Q: The target is a PilT protein domain protein from Terriglobia: MSGPFVLDASLTLSWAFDDEAAPFAVHILRSLETVHAVAPALWPFEVASVLAVAERRGRINTGQQAEFLERLRMLPILIENRPAAWLAQQILPLARRYRLSGYDAAYLELAIREALPLATLDGDLRVAAIEAGVPLIDAQL

The starting nanobody, numbered sequentially along its chain: QVQLVESGGGLVQAGGSLRLSCAASGSISQYLEVGWYRQAPGKQRELVAAINFLASPVYADSVKGRFTLSRDNAKNTVYLQMNSLKPEDTAVYYCNVFSGVSYWGQGTQVTVSS

Predicted structure:
């Protein structure tokens, strides 16, 4: 993997929990040894939300959450930030055209604007990326 | 900084079994990935089995059902039980832990004769 990519929350959380695409998730995690990821400002809210739900369901305790978040903090994941009204104007047409939530469309918008490939496990987002001509990061064969 | 020492490799006939061990000099429970990789001559290093943080073990398709990864956090040790070995499993097997930086063992040779 030669350059940065856009990282979504679903892929991030696969590093903590079981996921059917686990070999792919391991490959992406390993790539952060030599490249960096970029994520929109909503990324940490999504991570925290999933961890909170996982705690209520007994899948993780507070000590484990603290360990996981500390390890994420050490990874080269850069949060990209823009003025809120401008960003909403960029995201809304993509959400409409590709039938995405505003959250998913934020990742697509970032990938388009920065001309970066996208790493995601979300099926709807993967379909939208293909239709929009955004390269997807795939496991190397 | 952690040091990893693999053991349990060797020569075995096809259909046989080996158990690899990886002793760590410190805690392994804190790493995002703990597991085993292998490298055959002329090929790139590839994932064999790994545990991500709280996830169940993940296996490469080529070893599913034959290999079992386990760990003993109290002993800071990771195991790879390899059953029904095939000549294609011949490689140097490396223990690895990762959280942004990799720590690798020296590797242990596994050779499966036909």
């Amino acid at each position: 993997m030669s350059g940065p990519f856009v990282l979504d929350a679903s892929l991030t959380l696969s590093w903590a929990f079981d996921d059917e695409a686990a070999p792919f998730a391991v490959h992406i995690l390993r790539s952060l040894e030599t490249v960096h990821a970029v994520a929109p400002a909503l990324w940490p809210f999504e991570v925290a939300s999933v961890l909170a739900v996982a705690e209520r369901r007994g899948r993780i305790n507070t000590g484990q959450q603290a360990e996981f978040l500390e390890r994420l903090r050490m990874l080269p994941i850069l949060i990209e930030n823009r003025p809120a009204a401008w960003l909403a104007q960029q995201i809304l047409p993509l959400a409409r055209r590709y039938r995405l939530s505003g959250y998913d469309a934020a990742y697509l918008e970032l990938a388009i604007r920065e001309a970066l490939p996208l790493a995601t496990l979300d099926g709807d987002l993967r379909v939208a990326a293909i239709e929009a001509g955004v390269p997807l990061i795939d496991a190397q064969l | 900084q952690v040091q990893l020492v693999e053991s349990g490799g060797g020569l075995v006939q096809a259909g046989g079994s080996l158990r690899l061990s990886c002793a760590a000099s410190g805690s392994i429970s804190q790493y995002l990935e703990v597991g085993w990789y292998r490298q055959a001559p002329g090929k790139q290093r590839e994932l064999v089995a790994a545990i991500n943080f709280l996830a169940s073990p993940v296996y490469a398709d080529s070893v599913k059902g034959r290999f079992t990864l386990s760990r003993d956090n109290a002993k800071n040790t990771v195991y790879l039980q390899m059953n029904s070995l095939k000549p294609e499993d011949t490689a140097v097997y490396y223990c690895n832990v990762f959280s942004g930086v990799s720590y690798w063992g020296q590797g242990t040779q596994v050779t499966v004769s036909s």

A: All structures and binding changes here are computed predictions, not measurements.

Q: With S56->Y/F98->L, would the binder be predicted to hold the target more firmly?

A: No, far less firmly, with no reliable pose. In the starting design, CDR2's S56 hydrogen-bonds to target D18, and CDR3's F98 lies against target L29, R30 and E33. Tyrosine may crowd the first site, or leucine underfill the second.

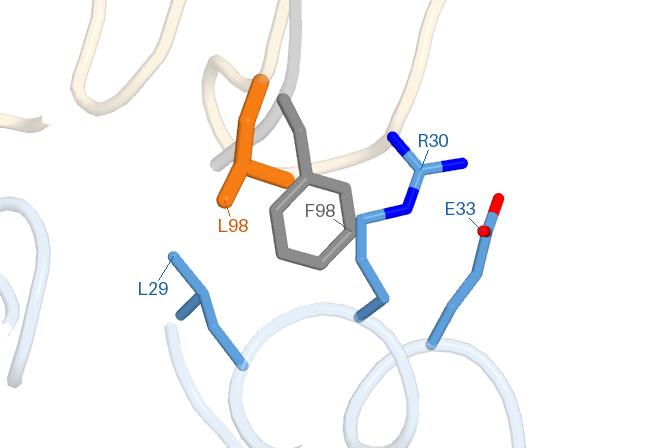
F98->L overlaid on the earlier pose near L29, R30 and E33, with the old side chain gray, the new orange and target residues blue. Dashes in these pictures mark polar contacts in a single prediction; only those that persist from model to model count as bonds in the text.

Q: I only have budget for predicted improvements. Does E33->L/P57->A qualify?

A: It qualifies; predicted binding rises, and this becomes the working design. In CDR1, position 33 trades a salt bridge with target R30 for packing against V26, L29 and R30, a largely nonpolar surface that plausibly suits leucine. Binder A57 grazes target D18, where proline made no steady contact, and CDR2's backbone hydrogen bonds rearrange. Either mutation could contribute.

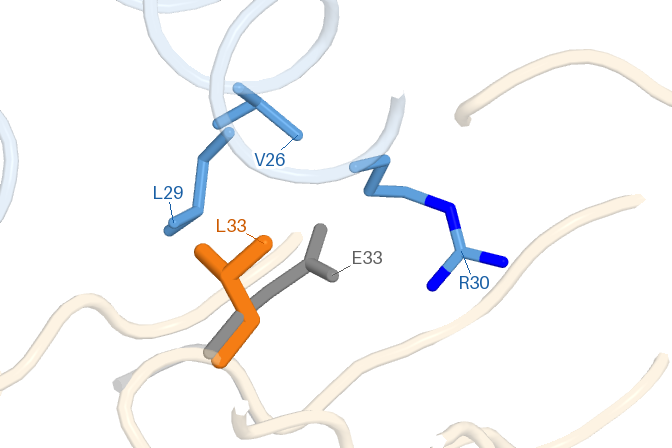
E33->L beside target V26, L29 and R30.

Q: Does L54->Q/Y59->H/N96->R sacrifice predicted binding strength?

A: Yes, heavily, and the pose becomes uncertain. Glutamine puts a polar group where binder L54 meets target A16, F17 and I60. Arginine brings positive charge where binder N96 hydrogen-bonds to target R30. Both look likelier causes than changing Y59, which only brushes target P23.

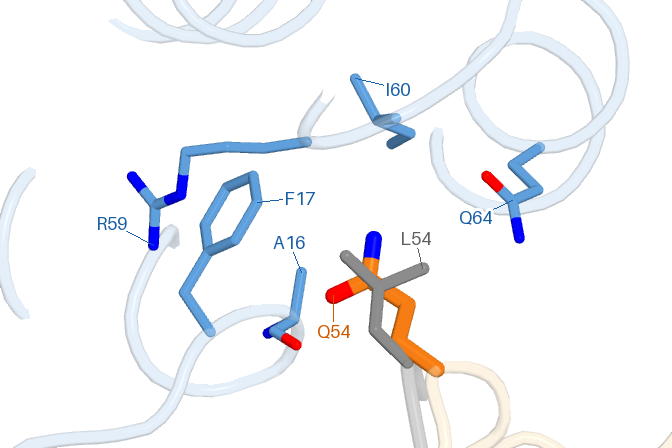
L54->Q overlaid on the earlier pose near target A16, F17, I60 and Q64.

Q: Predict the effect of V58->A on complex formation.

A: It is predicted to be about unaffected, so the working design stays. The binder's valine touches target A22, P23 and V26, while alanine touches A21 and A22. Binder A50 picks up V26, which may compensate.

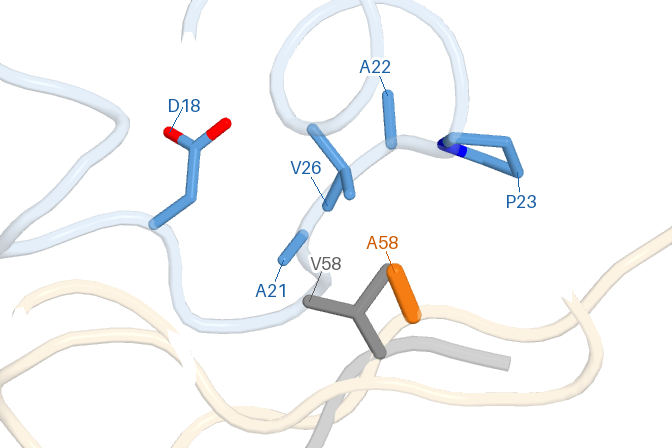
V58->A beside target A21, A22, P23 and V26.

Q: Would L32->T/N52->L/F98->R give a firmer predicted hold?

A: No, a much weaker one, without a dependable pose. Binder L32 nestles among target L29, F68, R71 and L75, where threonine offers less nonpolar surface. Leucine cannot reproduce N52's side-chain hydrogen bond to the target's A16 backbone, and arginine at 98 might repel target R30.

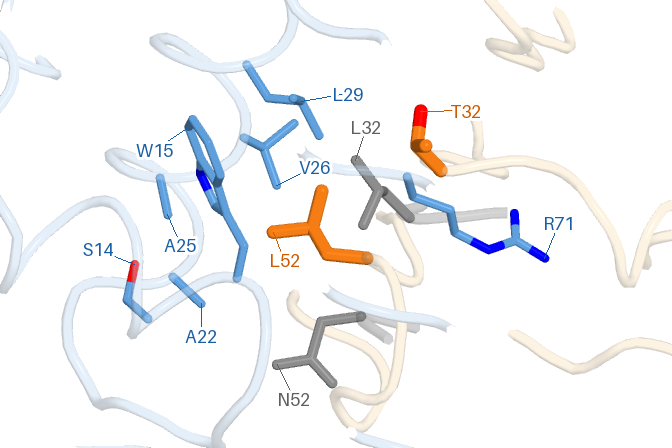
N52->L and L32->T near target W15, V26, L29 and R71.

Q: Does L33->F/N52->Y/S99->H earn a place on predicted binding?

A: It doesn't; predicted binding falls sharply. Binder F33 misses target L29, Y52 touches W15, V26 and L29 but loses the A16 hydrogen bond, and H99 reaches M74. The pose shifts, pulling binder L32 off target L29 and F68. The added rings may be too bulky for the earlier fit.

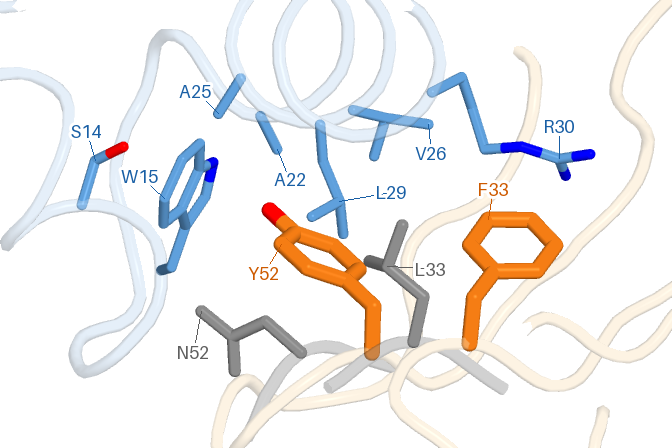
N52->Y and L33->F near target W15, V26, L29 and R30.

Q: Is predicted strength sacrificed with F53->M/F98->K?

A: Yes, severely, and no convincing pose emerges. Binder F53 rests against target A16, Q64, E67 and F68, and F98 covers L29, R30 and E33. Two broad, rigid rings give way to flexible chains, one positively charged, which probably cover these surfaces less well.

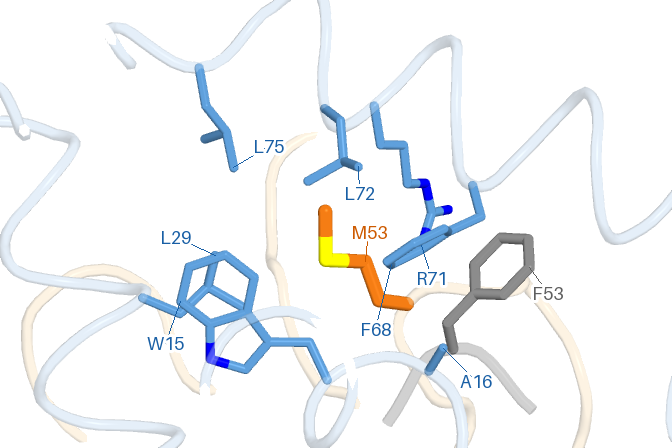
F53->M near target W15, A16, L29 and F68.

Q: What does N52->Q/L54->V do to complex formation?

A: It is predicted to be strongly disfavoured. Binder Q52 hydrogen-bonds to the target backbone at S14 instead of A16. V54 keeps only target Q64, losing leucine's packing on A16, F17 and I60 and the backbone bond to A16. Valine may be too short, though glutamine could share the blame.

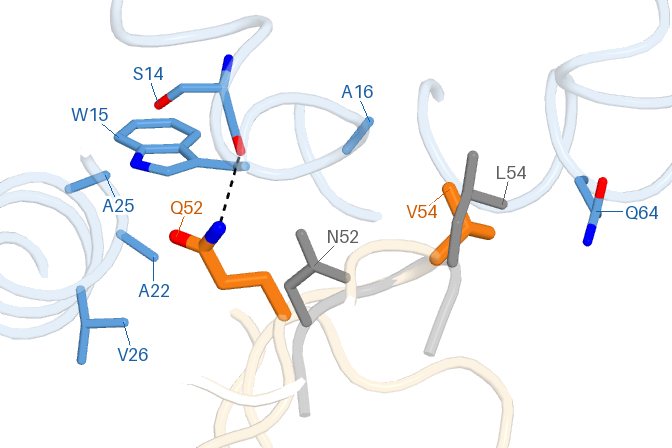
N52->Q and L54->V near target S14, W15, A16 and Q64.

Q: Would the modelled grip tighten with L32->F/F98->E?

A: No, it loosens greatly, leaving the pose in doubt. Phenylalanine may overfill the binder leucine's niche by target F68 and L75. Glutamate at 98 removes a ring from target L29 and puts negative charge near target E33.

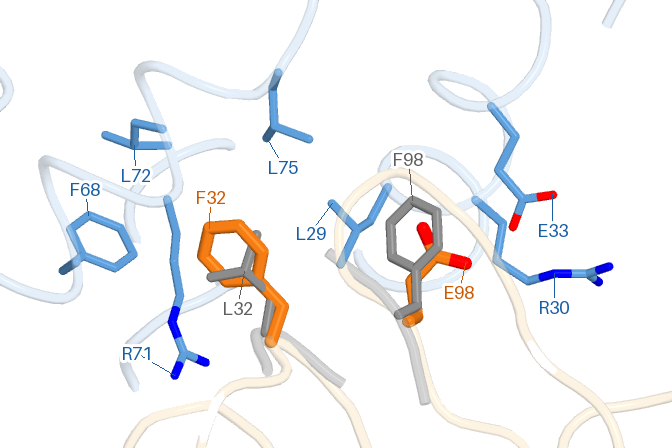
L32->F and F98->E near target L29, R30, E33, F68 and L75.

Q: Does L32->Y/L33->F make my budget as a predicted improvement?

A: It doesn't; predicted binding drops steeply, with no trustworthy pose. These neighbouring binder leucines both touch target L29, one extending toward F68 and the other toward V26. Two aromatic rings may not fit in that space.

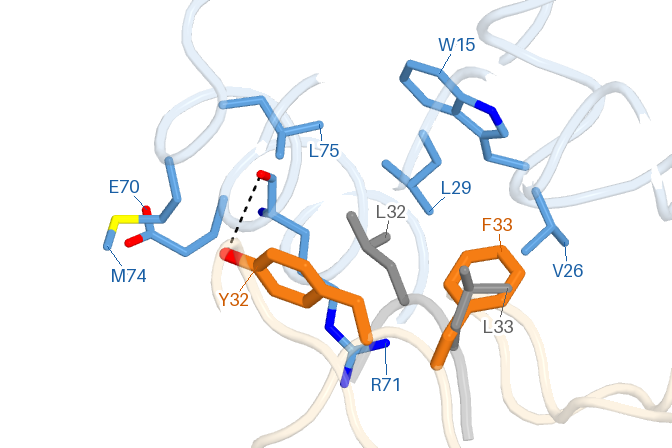
L32->Y and L33->F near target V26, L29, R71 and L75.

Q: Does L54->Y/S102->T cost predicted strength?

A: Yes, a great deal, and the pose is unresolved. Tyrosine is larger and more polar than the binder leucine beside target F17 and I60. Threonine keeps a hydroxyl, but its methyl could disturb binder S102's hydrogen bonds to target R30 and E33.

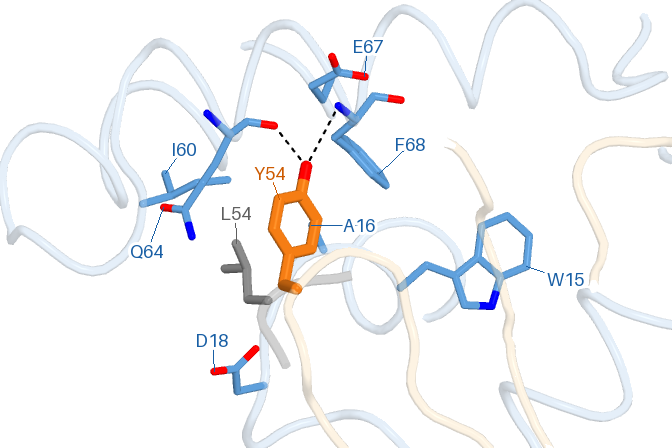
L54->Y near target A16, I60, Q64 and F68.

Q: How does complex formation fare with L33->S/S56->I?

A: It is predicted to be heavily disfavoured, with no settled pose. Serine gives up most of the binder's nonpolar surface facing target V26 and L29, while isoleucine places greasy bulk beside charged target D18. Either could hurt.

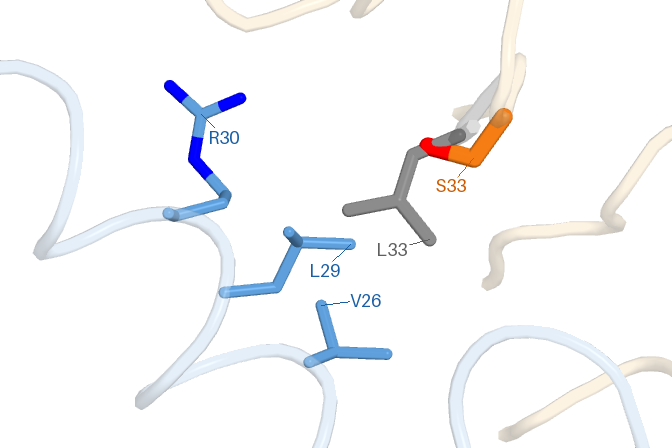
L33->S overlaid on the earlier pose near target V26, L29 and R30.

Q: With L32->I/S102->M, is the binder expected to hold on more firmly?

A: No, far less firmly, and its placement is unreliable. Methionine removes the binder hydroxyl that bonds to target R30 and E33. Isoleucine stays nonpolar but branches nearer the backbone, which may fit the target's F68 and L75 niche less well.

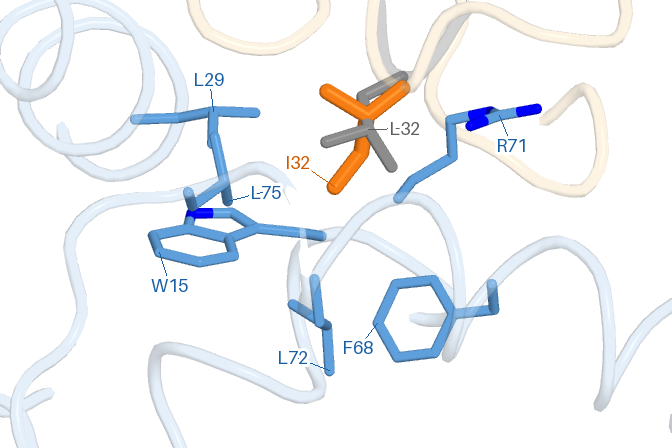
L32->I near target L29, F68, R71 and L75.

Q: Does L33->V qualify as a predicted gain?

A: It doesn't; predicted binding goes down. Valine still touches target V26 and L29 but no longer R30. Binder F53 also loses target A16, and binder V58 loses P23 and V26. This lone mutation suggests that leucine's reach matters as well as its nonpolar character.

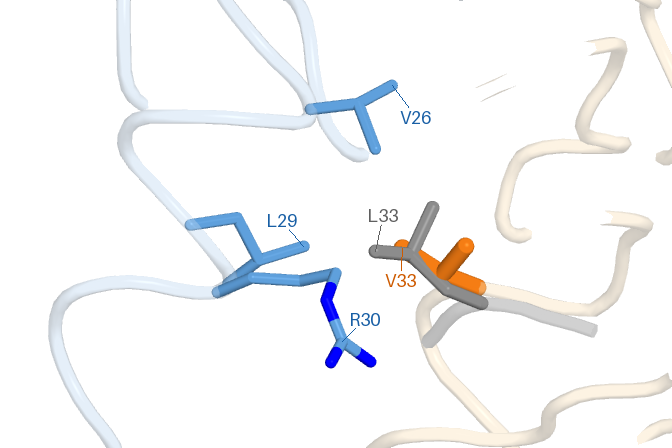
L33->V beside target V26, L29 and R30.

Q: Does N52->Y/A57->T/G100->V give up predicted strength?

A: Yes, a lot. Binder Y52 hydrogen-bonds to the target backbone at A22 instead of A16, T57 grazes D19, and V100 meets M74. Meanwhile, binder F53 loses its backbone bond to target W15 and its packing on A16, perhaps because tyrosine displaces CDR2.

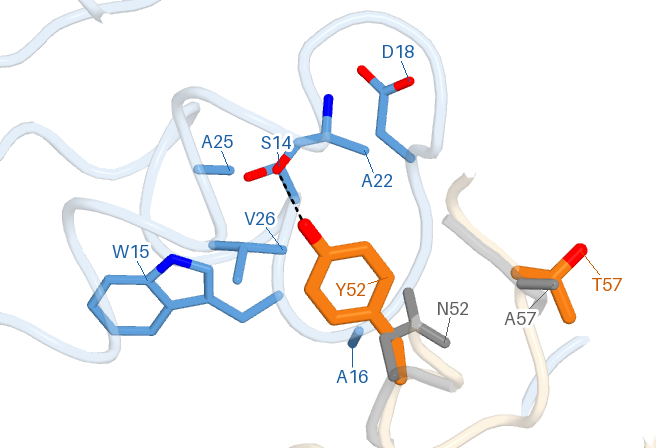
N52->Y and A57->T near target W15, A16, D18, A22 and V26.

Q: Predict the effect of S56->G on complex formation.

A: It is predicted to be strongly favoured, making this the working design. The contacts don't explain it: serine sits against target D18, glycine only skims D18 and A21, and binder L47 and N52 lose interactions. Glycine may let CDR2 bend more comfortably beside this target loop.

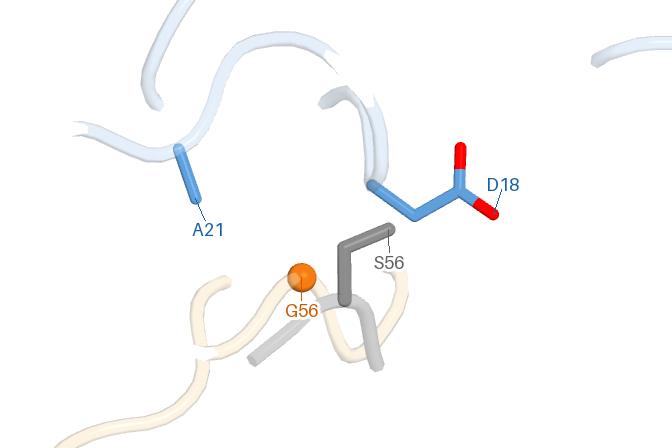
S56->G beside target D18 and A21.

Q: Would A55->G/V58->A/S99->D make the predicted hold firmer?

A: Yes, firmer, and all three carry forward. Binder G55 makes no steady contact, A58 keeps target A21 and P23, and binder L47 and A50 gain P23 and V26. Binder N52's backbone partner moves from target F17 to D18. D99 only brushes target R71, though their opposite charges might help. V58->A alone was neutral earlier, and no single mutation can be credited.

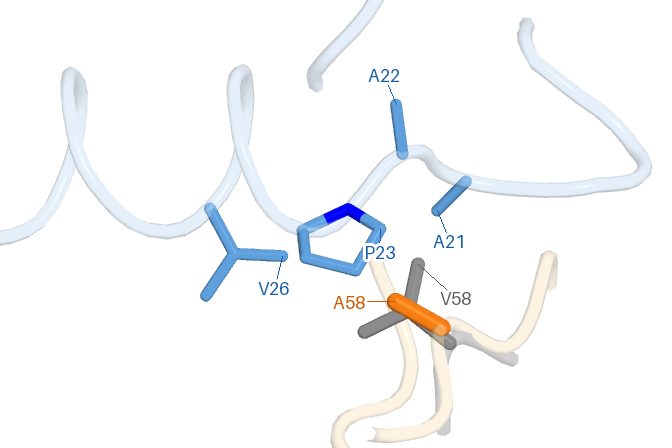
V58->A beside target A21, A22, P23 and V26.

Q: Is Q30->N/L54->F/F98->I worth my budget on predicted binding?

A: No, predicted binding falls far, with no credible pose. Asparagine shortens the binder side chain touching target E67, phenylalanine may crowd L54's site by target F17 and I60, and isoleucine removes the ring covering target L29, R30 and E33.

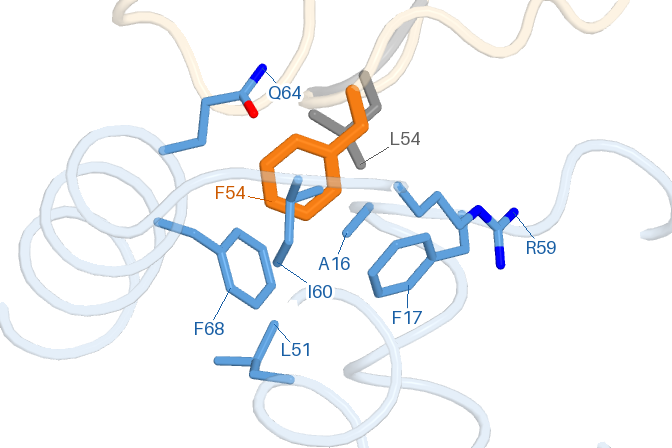
L54->F near target A16, F17, I60 and Q64.

Q: Which design is best overall?

A: The one carrying E33->L/A55->G/S56->G/P57->A/V58->A/S99->D, with a confidently modelled interface and far better predicted binding than the start: QVQLVESGGGLVQAGGSLRLSCAASGSISQYLLVGWYRQAPGKQRELVAAINFLGGAAYADSVKGRFTLSRDNAKNTVYLQMNSLKPEDTAVYYCNVFDGVSYWGQGTQVTVSS

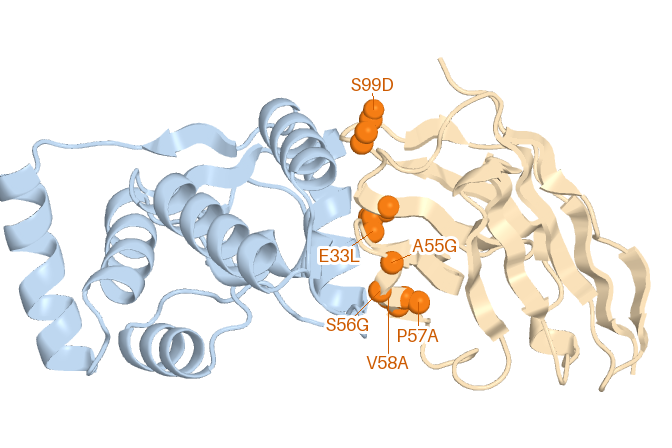
The final complex, target pale blue and binder pale orange, with side chains that differ from the start as orange spheres.

Q: What does this target want from a binder?

A: The predictions favour well-fitted nonpolar side chains against its helices. On the binder, that means leucine at 32 by target F68 and L75, at 33 across V26, L29 and R30, and at 54 by F17 and I60. It also means phenylalanine at 53 against F68 and at 98 over L29 and R30.

Polar contacts complete the interface. Binder N52 and the backbone at 53 and 54 bond to the target backbone between S14 and D18. Binder Y37, N96 and S102 hydrogen-bond to target R30, with S102 also engaging E33. Beside the target loop from D18 to A22, the predictions favour small residues at binder 55 to 58, most clearly glycine at 56.

They disfavour shortening binder L33, and mutants that add bulk at 52 or 56, put rings in place of the three leucines, or replace F53, F98 or S102. Only the first of these was isolated, so the others are warnings drawn from combined mutations.